Target, the 3-hydroxyacyl-ACP dehydratase FabZ from Alphaproteobacteria: MIDIKGIEAVIPHRGDMRMVDEIREYTETSGVGIKYVRPDEFWCAGHFPGNPIMPGVLQIEALAQTACFIVFKQLGTTGKDTLGYFTTMERIKFSHMVKPGDTLELHVEVIAKKMTMYKFRGIALVGGKKVSEATFTAIMN

Starting binder, a 65-residue minibinder: MTEEDYDELDDLLFELMMAAMNHGKHSPEYKQAKKELKAFAKKHGLKKIDRFIEEFEKNSLFVRN

Predicted structure:
Amino acid sequence: MIDIKGIEAVIPHRGDMRMVDEIREYTETSGVGIKYVRPDEFWCAGHFPGNPIMPGVLQIEALAQTACFIVFKQLGTTGKDTLGYFTTMERIKFSHMVKPGDTLELHVEVIAKKMTMYKFRGIALVGGKKVSEATFTAIMN
Amino acid sequence: MTEEDYDELDDLLFELMMAAMNHGKHSPEYKQAKKELKAFAKKHGLKKIDRFIEEFEKNSLFVRN
């Protein structure tokens, strides 16, 4: 299990936009990140007054941050030394609402690699139930 | 906001992300998506949308210059 300090040593995200609180486990091609969805998240009070719901785009962001962690660890680098950007996204589905108090399990697998191009499948779970999923492609130099 | 309003908001946020990824944050496509999101936020009294956009533009992996 890797905590916030270990995550921040690898990816550049901080504060409100760091969407991964733990890396529970990882291999060279896969990993499981954890996001504890808090009632005081920056998007809660102003985004969904009275019934805060985590935006789907932030669930995708969480999956992408987990993916970057896996690849940077495999390459032995960090976000300070490696330029990365996402180029495509496909097979995207938001199946269930995510609310404060939920724990997101962020399952990511590298499903293809060609030179500096990486394709990932990401699946987010709450209580074992799929809440969102996406396939996305990045260039990591 | 109704359930349909939440769905519309999520669609607008997704379109913002797709515009940022495909065209960059300085593109006409992104500027239009941002304008539509801000109009929705004004209609529904979503007071923190500017902060959301600011954090998204600074820190999202899907935002290109």
């Amino acid at each position: 299990m890797i905590d916030i300090k270990g995550i921040e040593a690898v990816i550049p995200h901080r504060g409100d936009m760091r969407m991964v609180d733990e890396i529970r486990e990882y291999t060279e091609t896969s990993g499981v990140g954890i996001k504890y969805v808090r009632p005081d998240e920056f998007w809660c009070a102003g985004h969904f007054p009275g019934n805060p719901i985590m935006p789907g785009v932030l669930q995708i962001e969480a999956l992408a941050q987990t993916a970057c962690f896996i690849v940077f660890k495999q390459l032995g680098t960090t976000g300070k030394d490696t330029l990365g950007y996402f180029t495509t996204m496909e097979r995207i589905k938001f199946s269930h609402m995510v609310k404060p108090g939920d724990t997101l399990e962020l399952h990511v697998e590298v499903i293809a690699k060609k030179m500096t191009m990486y394709k990932f499948r990401g699946i987010a779970l709450v209580g074992g139930k799929k809440v969102s999923e996406a396939t996305f492609t990045a260039i990591m130099n | 906001m109704t359930e349909e309003d939440y769905d519309e908001l999520d669609d607008l946020l997704f379109e913002l992300m797709m515009a940022a990824m495909n065209h960059g944050k300085h593109s006409p496509e992104y500027k239009q998506a941002k304008k539509e999101l801000k109009a929705f936020a004004k209609k529904h009294g979503l007071k923190k949308i500017d902060r959301f956009i600011e954090e998204f533009e600074k820190n999202s992996l899907f935002v290109r210059n």

The site spans a helical stretch of the target (including V57, L58, E61, A64 and C68), a strand from G84 to M89, and loops carrying H13, D16, M17 and F42. The binder's first helix lies against target V57 and the strand, its third helix faces target D16 and F42, and its tail loop reaches target C68 and F86. All structures and binding effects here are model predictions, so experiments could tell a different story.

The first step is M21E/L46N/L61K, and per the model, binding moves neither up nor down. Binder E21 hydrogen bonds to the backbone of target F86, and N46, at a previously idle loop position, to the backbone of target F42 and A45. K61 leaves target C68 and F86 for P12, G79 and L83. The whole pose shifts and binder F62 loses some packing, so gains and losses may cancel. The starting binder remains the best design so far.

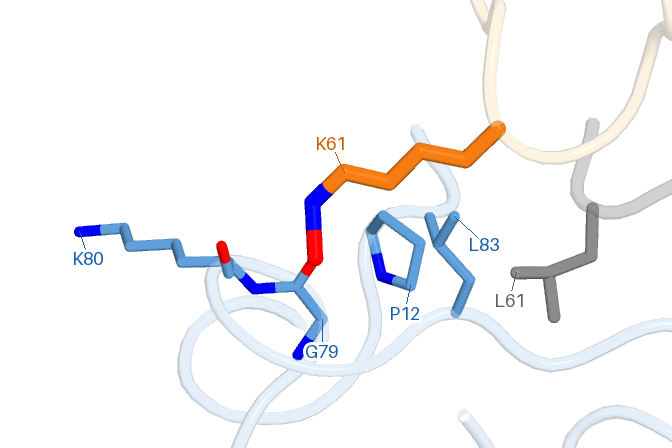
L61K near target P12, G79, K80 and L83, with the old binder laid onto the new pose; in close-ups the old side chain is gray, the new one orange and target residues blue. Each close-up shows one of several predicted models, with close polar atoms joined by dashes; the text counts only contacts that most of the models share.

The S60M variant is expected to bind far more weakly than the best design so far. The tail-loop serine only grazes target M17 and E61, yet with methionine the model cannot place the binder reliably. There may be little room here for a longer side chain.

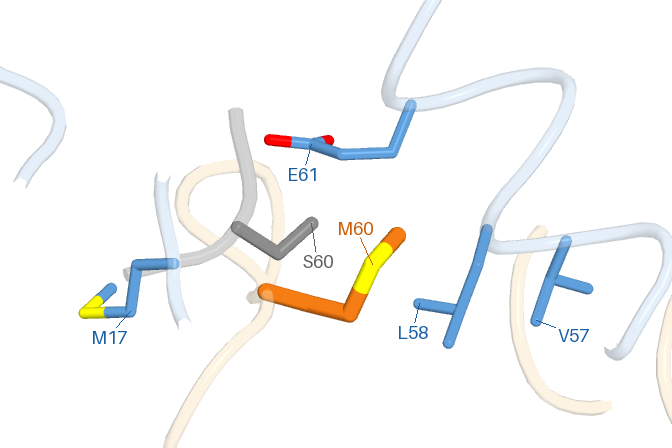
S60M with target M17, V57, L58 and E61.

Following Y6L/R51K/F62E, predicted binding is much weaker, and no dependable pose emerges. In the binder, Y6 packed on target I53, R51 formed a salt bridge with target D16, and F62 sat against target E61, A64, F86 and M89. A glutamate in that largely nonpolar spot, beside another acid, looks costly, but the three mutations cannot be separated.

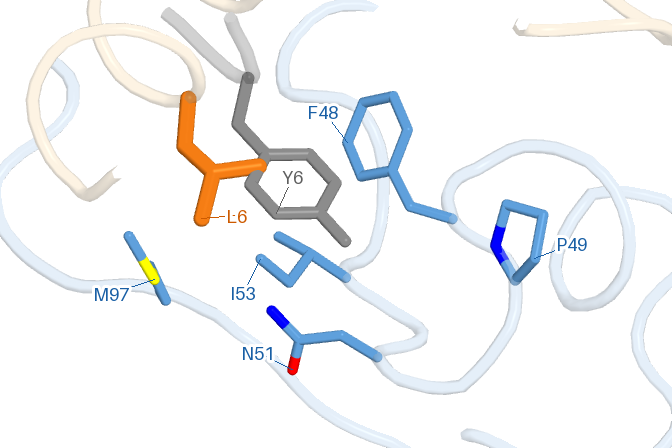
Y6L with target F48, P49, N51, I53 and M97.

L61Q, placed in the best design so far, shifts predicted binding sharply for the worse. The leucine packed on target C68 and F86. Glutamine keeps F86 and hydrogen bonds to target H13 and E61, but gives up C68. Meanwhile binder D10, L13 and F14 lose contacts along target P55 to V57, so the cost may come partly from loosening the first helix.

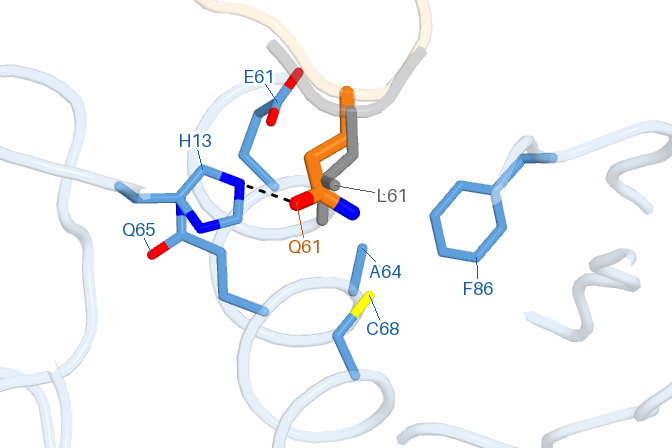
L61Q with target H13, E61, A64, Q65, C68 and F86.

With K48H, the binder is expected to bind about as readily as before. This third-helix lysine has no steady target contact, and histidine merely brushes target D16 and F42. Little is traded either way, and the mutation is not kept.

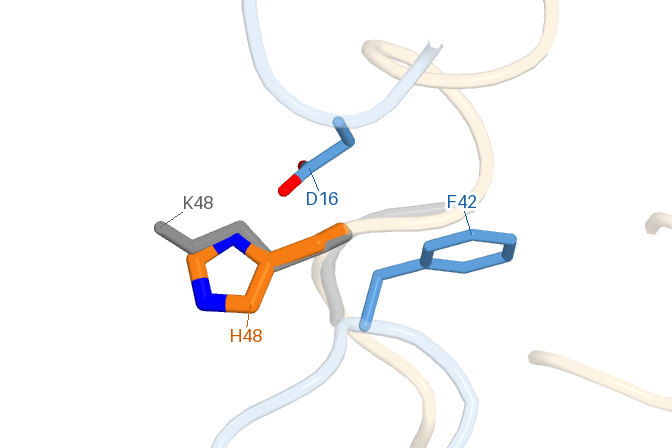
K48H near target D16 and F42, with the old binder laid onto the new pose.

Per the model, R51Q sends binding steeply downward. The arginine's salt bridge to target D16 gives way to a glancing contact, and binder F14 comes off target V57. Glutamine is shorter and neutral, which suggests that reach and positive charge matter opposite this aspartate.

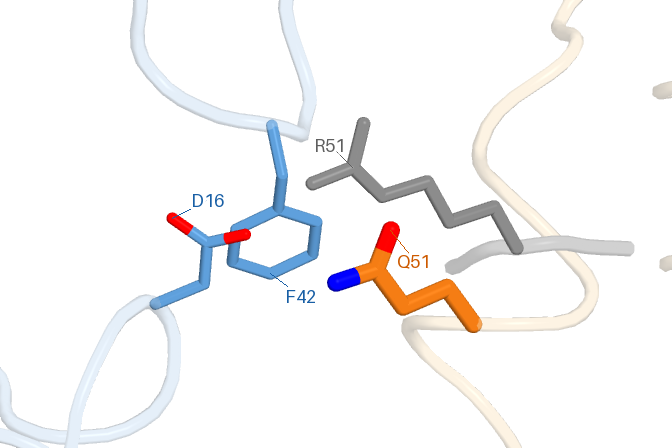
R51Q with target D16 and F42.

The L46K variant is predicted to bind far more weakly. The loop leucine has no steady partner, while lysine gains a hydrogen bond to the backbone of target C44. The contacts do not explain the drop.

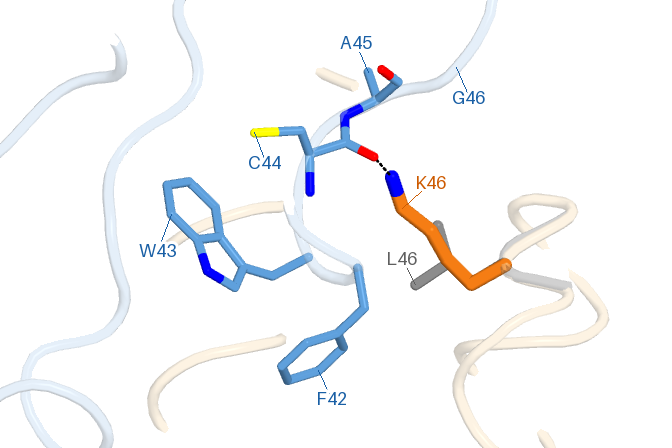
L46K beside target F42 through G46, with the old binder laid onto the new pose.

Following S60Y, modelled binding is again much weaker. Serine's light contact with target M17 and E61 is replaced by no trustworthy pose at all. Both a flexible chain and a ring have now failed here, which points to a need for something small.

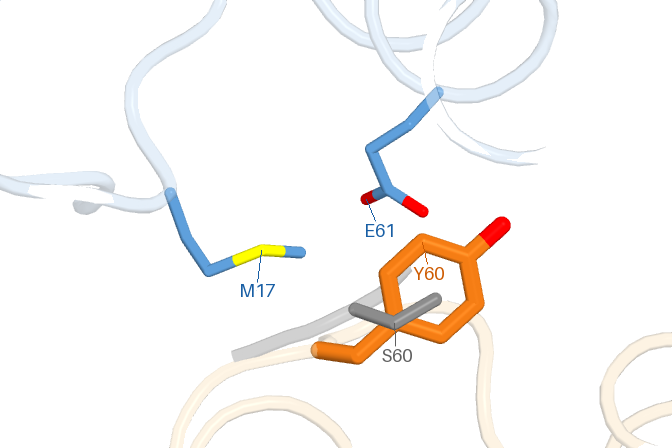
S60Y near target M17 and E61, with the variant laid onto the earlier design's pose.

M17K shifts predicted binding very unfavorably. The binder's methionine packs from the first helix onto target V57 and M89, and with lysine the model finds no convincing arrangement. Burying a charge against those nonpolar side chains is probably too expensive, even with target E61 nearby.

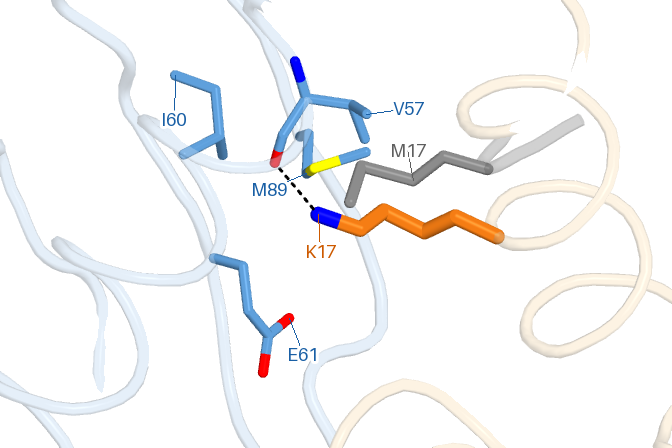
Binder M17K with target V57, I60, E61 and M89.

Carrying N59E, the binder is expected to bind less readily. Glutamate keeps the asparagine's backbone hydrogen bond to target H13, adds a bond to the backbone of target R14 and packs on target M17. However, binder D10 loses its bond to target G56, and binder F14 leaves target V57. Local gains at the end of the third helix apparently do not cover the losses along the first.

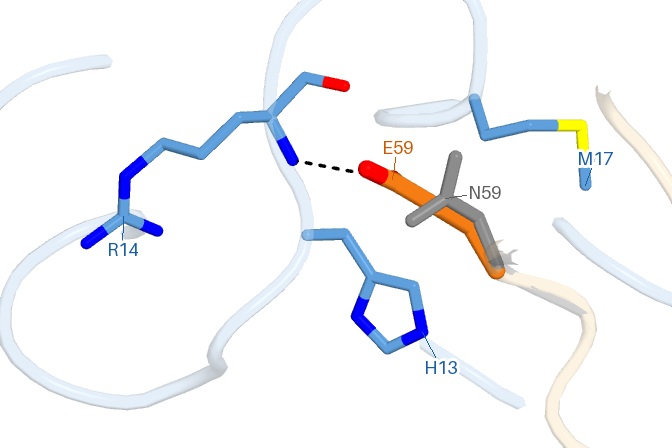
N59E with target H13, R14 and M17.

Per the model, binding after M1R/M21F/F62Y falls a long way, with no reliable pose. Binder M1 had no steady contact, M21 lay on target F86 to T88, and F62 sat against target E61, A64, F86 and M89. Extra bulk or a buried hydroxyl could disturb the fit along the strand, though no single mutation can be blamed.

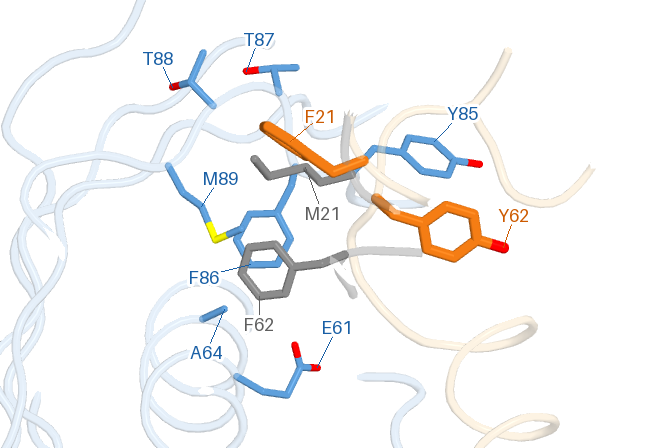
F62Y and M21F with target E61, A64 and Y85 through M89.

The E3L/N59Y/L61Q variant is predicted to bind more strongly. Binder L3 packs on target M97, as the glutamate did. Y59 keeps the backbone bond to target H13 and spreads its ring over target P12, H13, R14 and M17. Q61 packs on target C68, G84 and F86 and pairs with F86 backbone to backbone, as neighboring strands do. L61Q alone was very damaging in the model, so its effect seems to depend on its company, although the credit cannot be divided. All three mutations carry forward in the new best design so far.

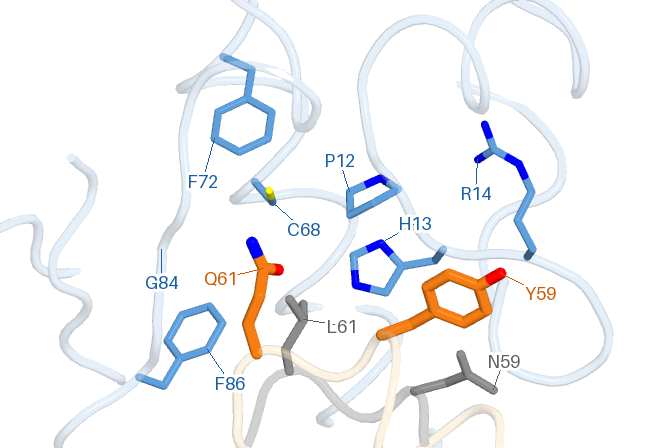
L61Q and N59Y with target P12, H13, R14, C68, F72, G84 and F86.

Following F14R, predicted binding is about as strong as before. Phenylalanine packed on target V57, whereas arginine just skims target V57 and F94. Binder M18 and F52 lose some packing, and binder L46 picks up target W43. The ring appears dispensable in this background, but with nothing gained, F14 stays.

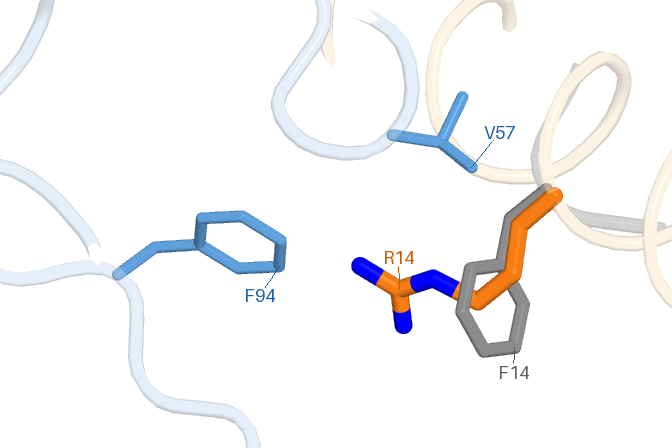
F14R with target V57 and F94.

K48Y/Y59S/Q61W, placed in the best design so far, shifts predicted binding strongly for the worse. Binder K48, which by now hydrogen bonds to the backbone of target D40, becomes a tyrosine packing on target F42, W43, G46 and H47. S59 keeps only the backbone bond to target H13. W61 retains the backbone pairing and extends to target H13, F72 and M140. The pose shifts, and binder M1, L3 and Y6 lose earlier contacts. Lost packing at 59 or crowding by the new rings could be responsible.

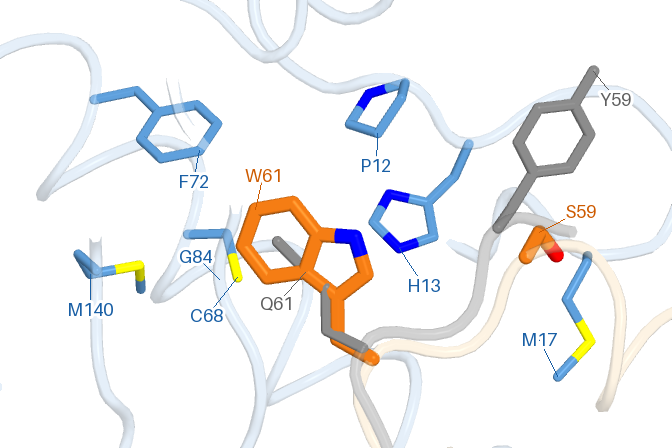
Q61W and Y59S with target P12, H13, M17, C68, F72, G84 and M140.

With Y59F, the binder is expected to bind as it did before. Phenylalanine covers the same target residues, P12, H13, R14 and M17, and keeps the backbone bond. This suggests that the ring does the packing and the hydroxyl adds little. Y59 is retained.

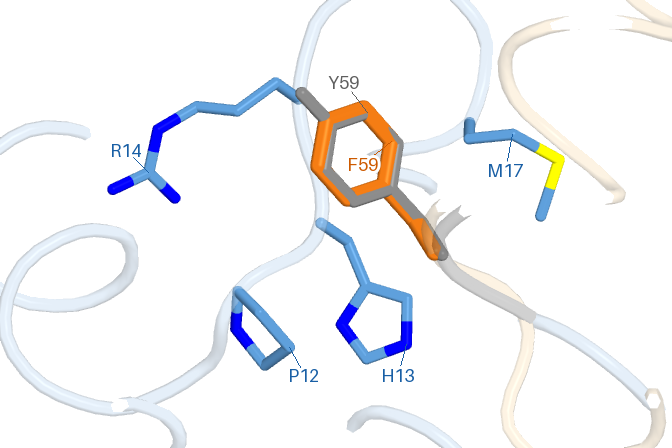
Y59F with target P12, H13, R14 and M17.

Per the model, Q61I moves binding sharply downward. Like glutamine, isoleucine packs on target C68, G84 and F86 and pairs with the F86 backbone, so the contacts offer no explanation. Branching close to the backbone might fit poorly, but that is a guess.

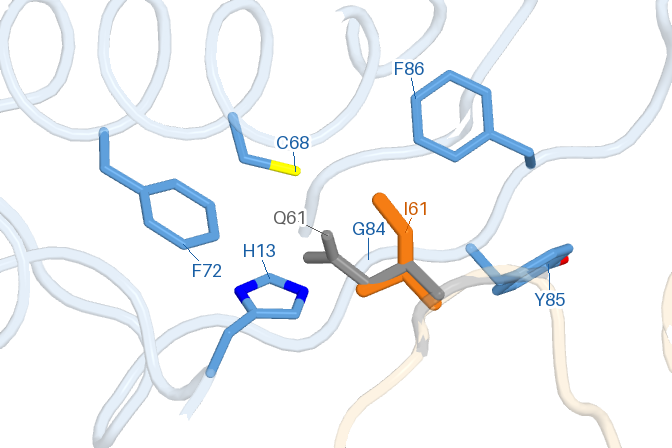
Q61I with target H13, C68, F72, G84, Y85 and F86.

The I49M variant is predicted to bind more strongly. Both side chains pack from the third helix onto target F42, but nearby binder F52 trades target L58 for D16 and M19. The flexible, unbranched methionine may let this helix settle more snugly. It joins the best design so far.

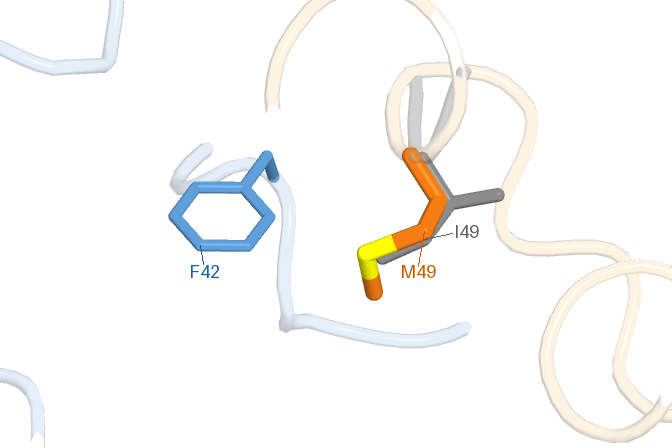
I49M with target F42.

Following M17Y, predicted binding is stronger. The binder's methionine was packing only on target V57, while tyrosine covers target V57, L58 and E61 and hydrogen bonds to E61. A nonpolar ring with a polar tip plausibly suits this patch better than lysine's full charge did. Binder R51 regains its salt bridge to target D16, and binder S60 packs on target M17. Binder L3 and R64 lose their packing and Y59 its backbone bond, but the mutation is kept.

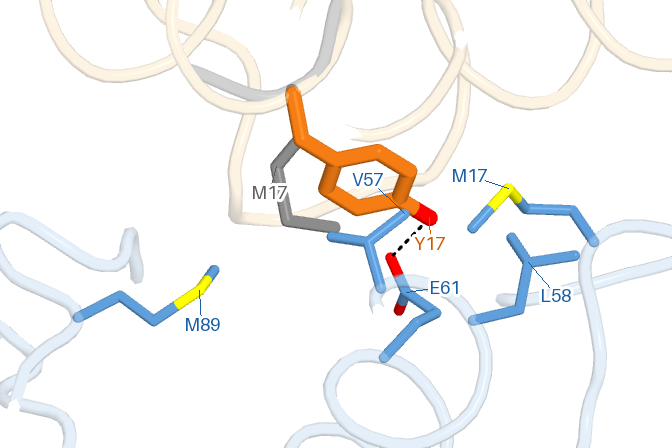
Binder M17Y with target M17, V57, L58, E61 and M89.

The best design overall is E3L/M17Y/I49M/N59Y/L61Q, with a confidently modelled interface and predicted binding far better than at the start.

Final sequence: MTLEDYDELDDLLFELYMAAMNHGKHSPEYKQAKKELKAFAKKHGLKKMDRFIEEFEKYSQFVRN

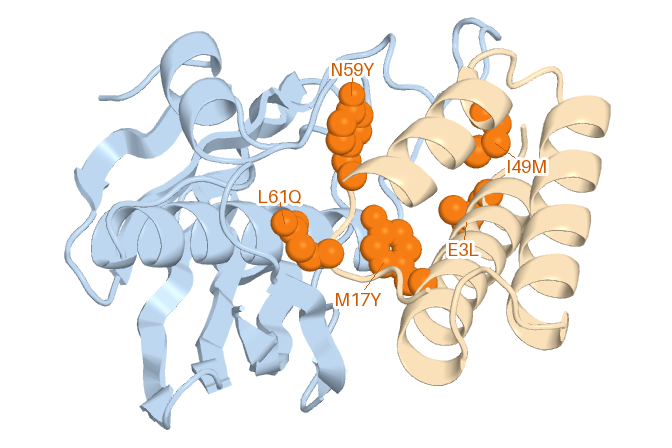
The final complex, with the target pale blue, the binder pale orange and the side chains that differ from the start as orange spheres.

So what does this target want? The predictions favor a first helix with mostly nonpolar side chains along target P55, V57, L58 and M89, including a tyrosine at binder 17 that can also reach target E61. On the third helix they favor methionine at 49 against target F42, arginine at 51 opposite target D16, and an aromatic ring at 59 over target P12 to R14 and M17. In the tail they favor a small serine at 60 and glutamine at 61 against the F86 strand, though the latter helps only as part of E3L/N59Y/L61Q. Binder M21 and F62 also pack on that strand and are sensible to keep, but neither was changed alone.

The predictions argue against lysine at binder 17 or 46, glutamine at 51, glutamate at 59, bulk at 60 and isoleucine at 61, while arginine at 14 and histidine at 48 are tolerated where tried. They also favor judging the whole interface, since a new local hydrogen bond can come with lost contacts on another helix.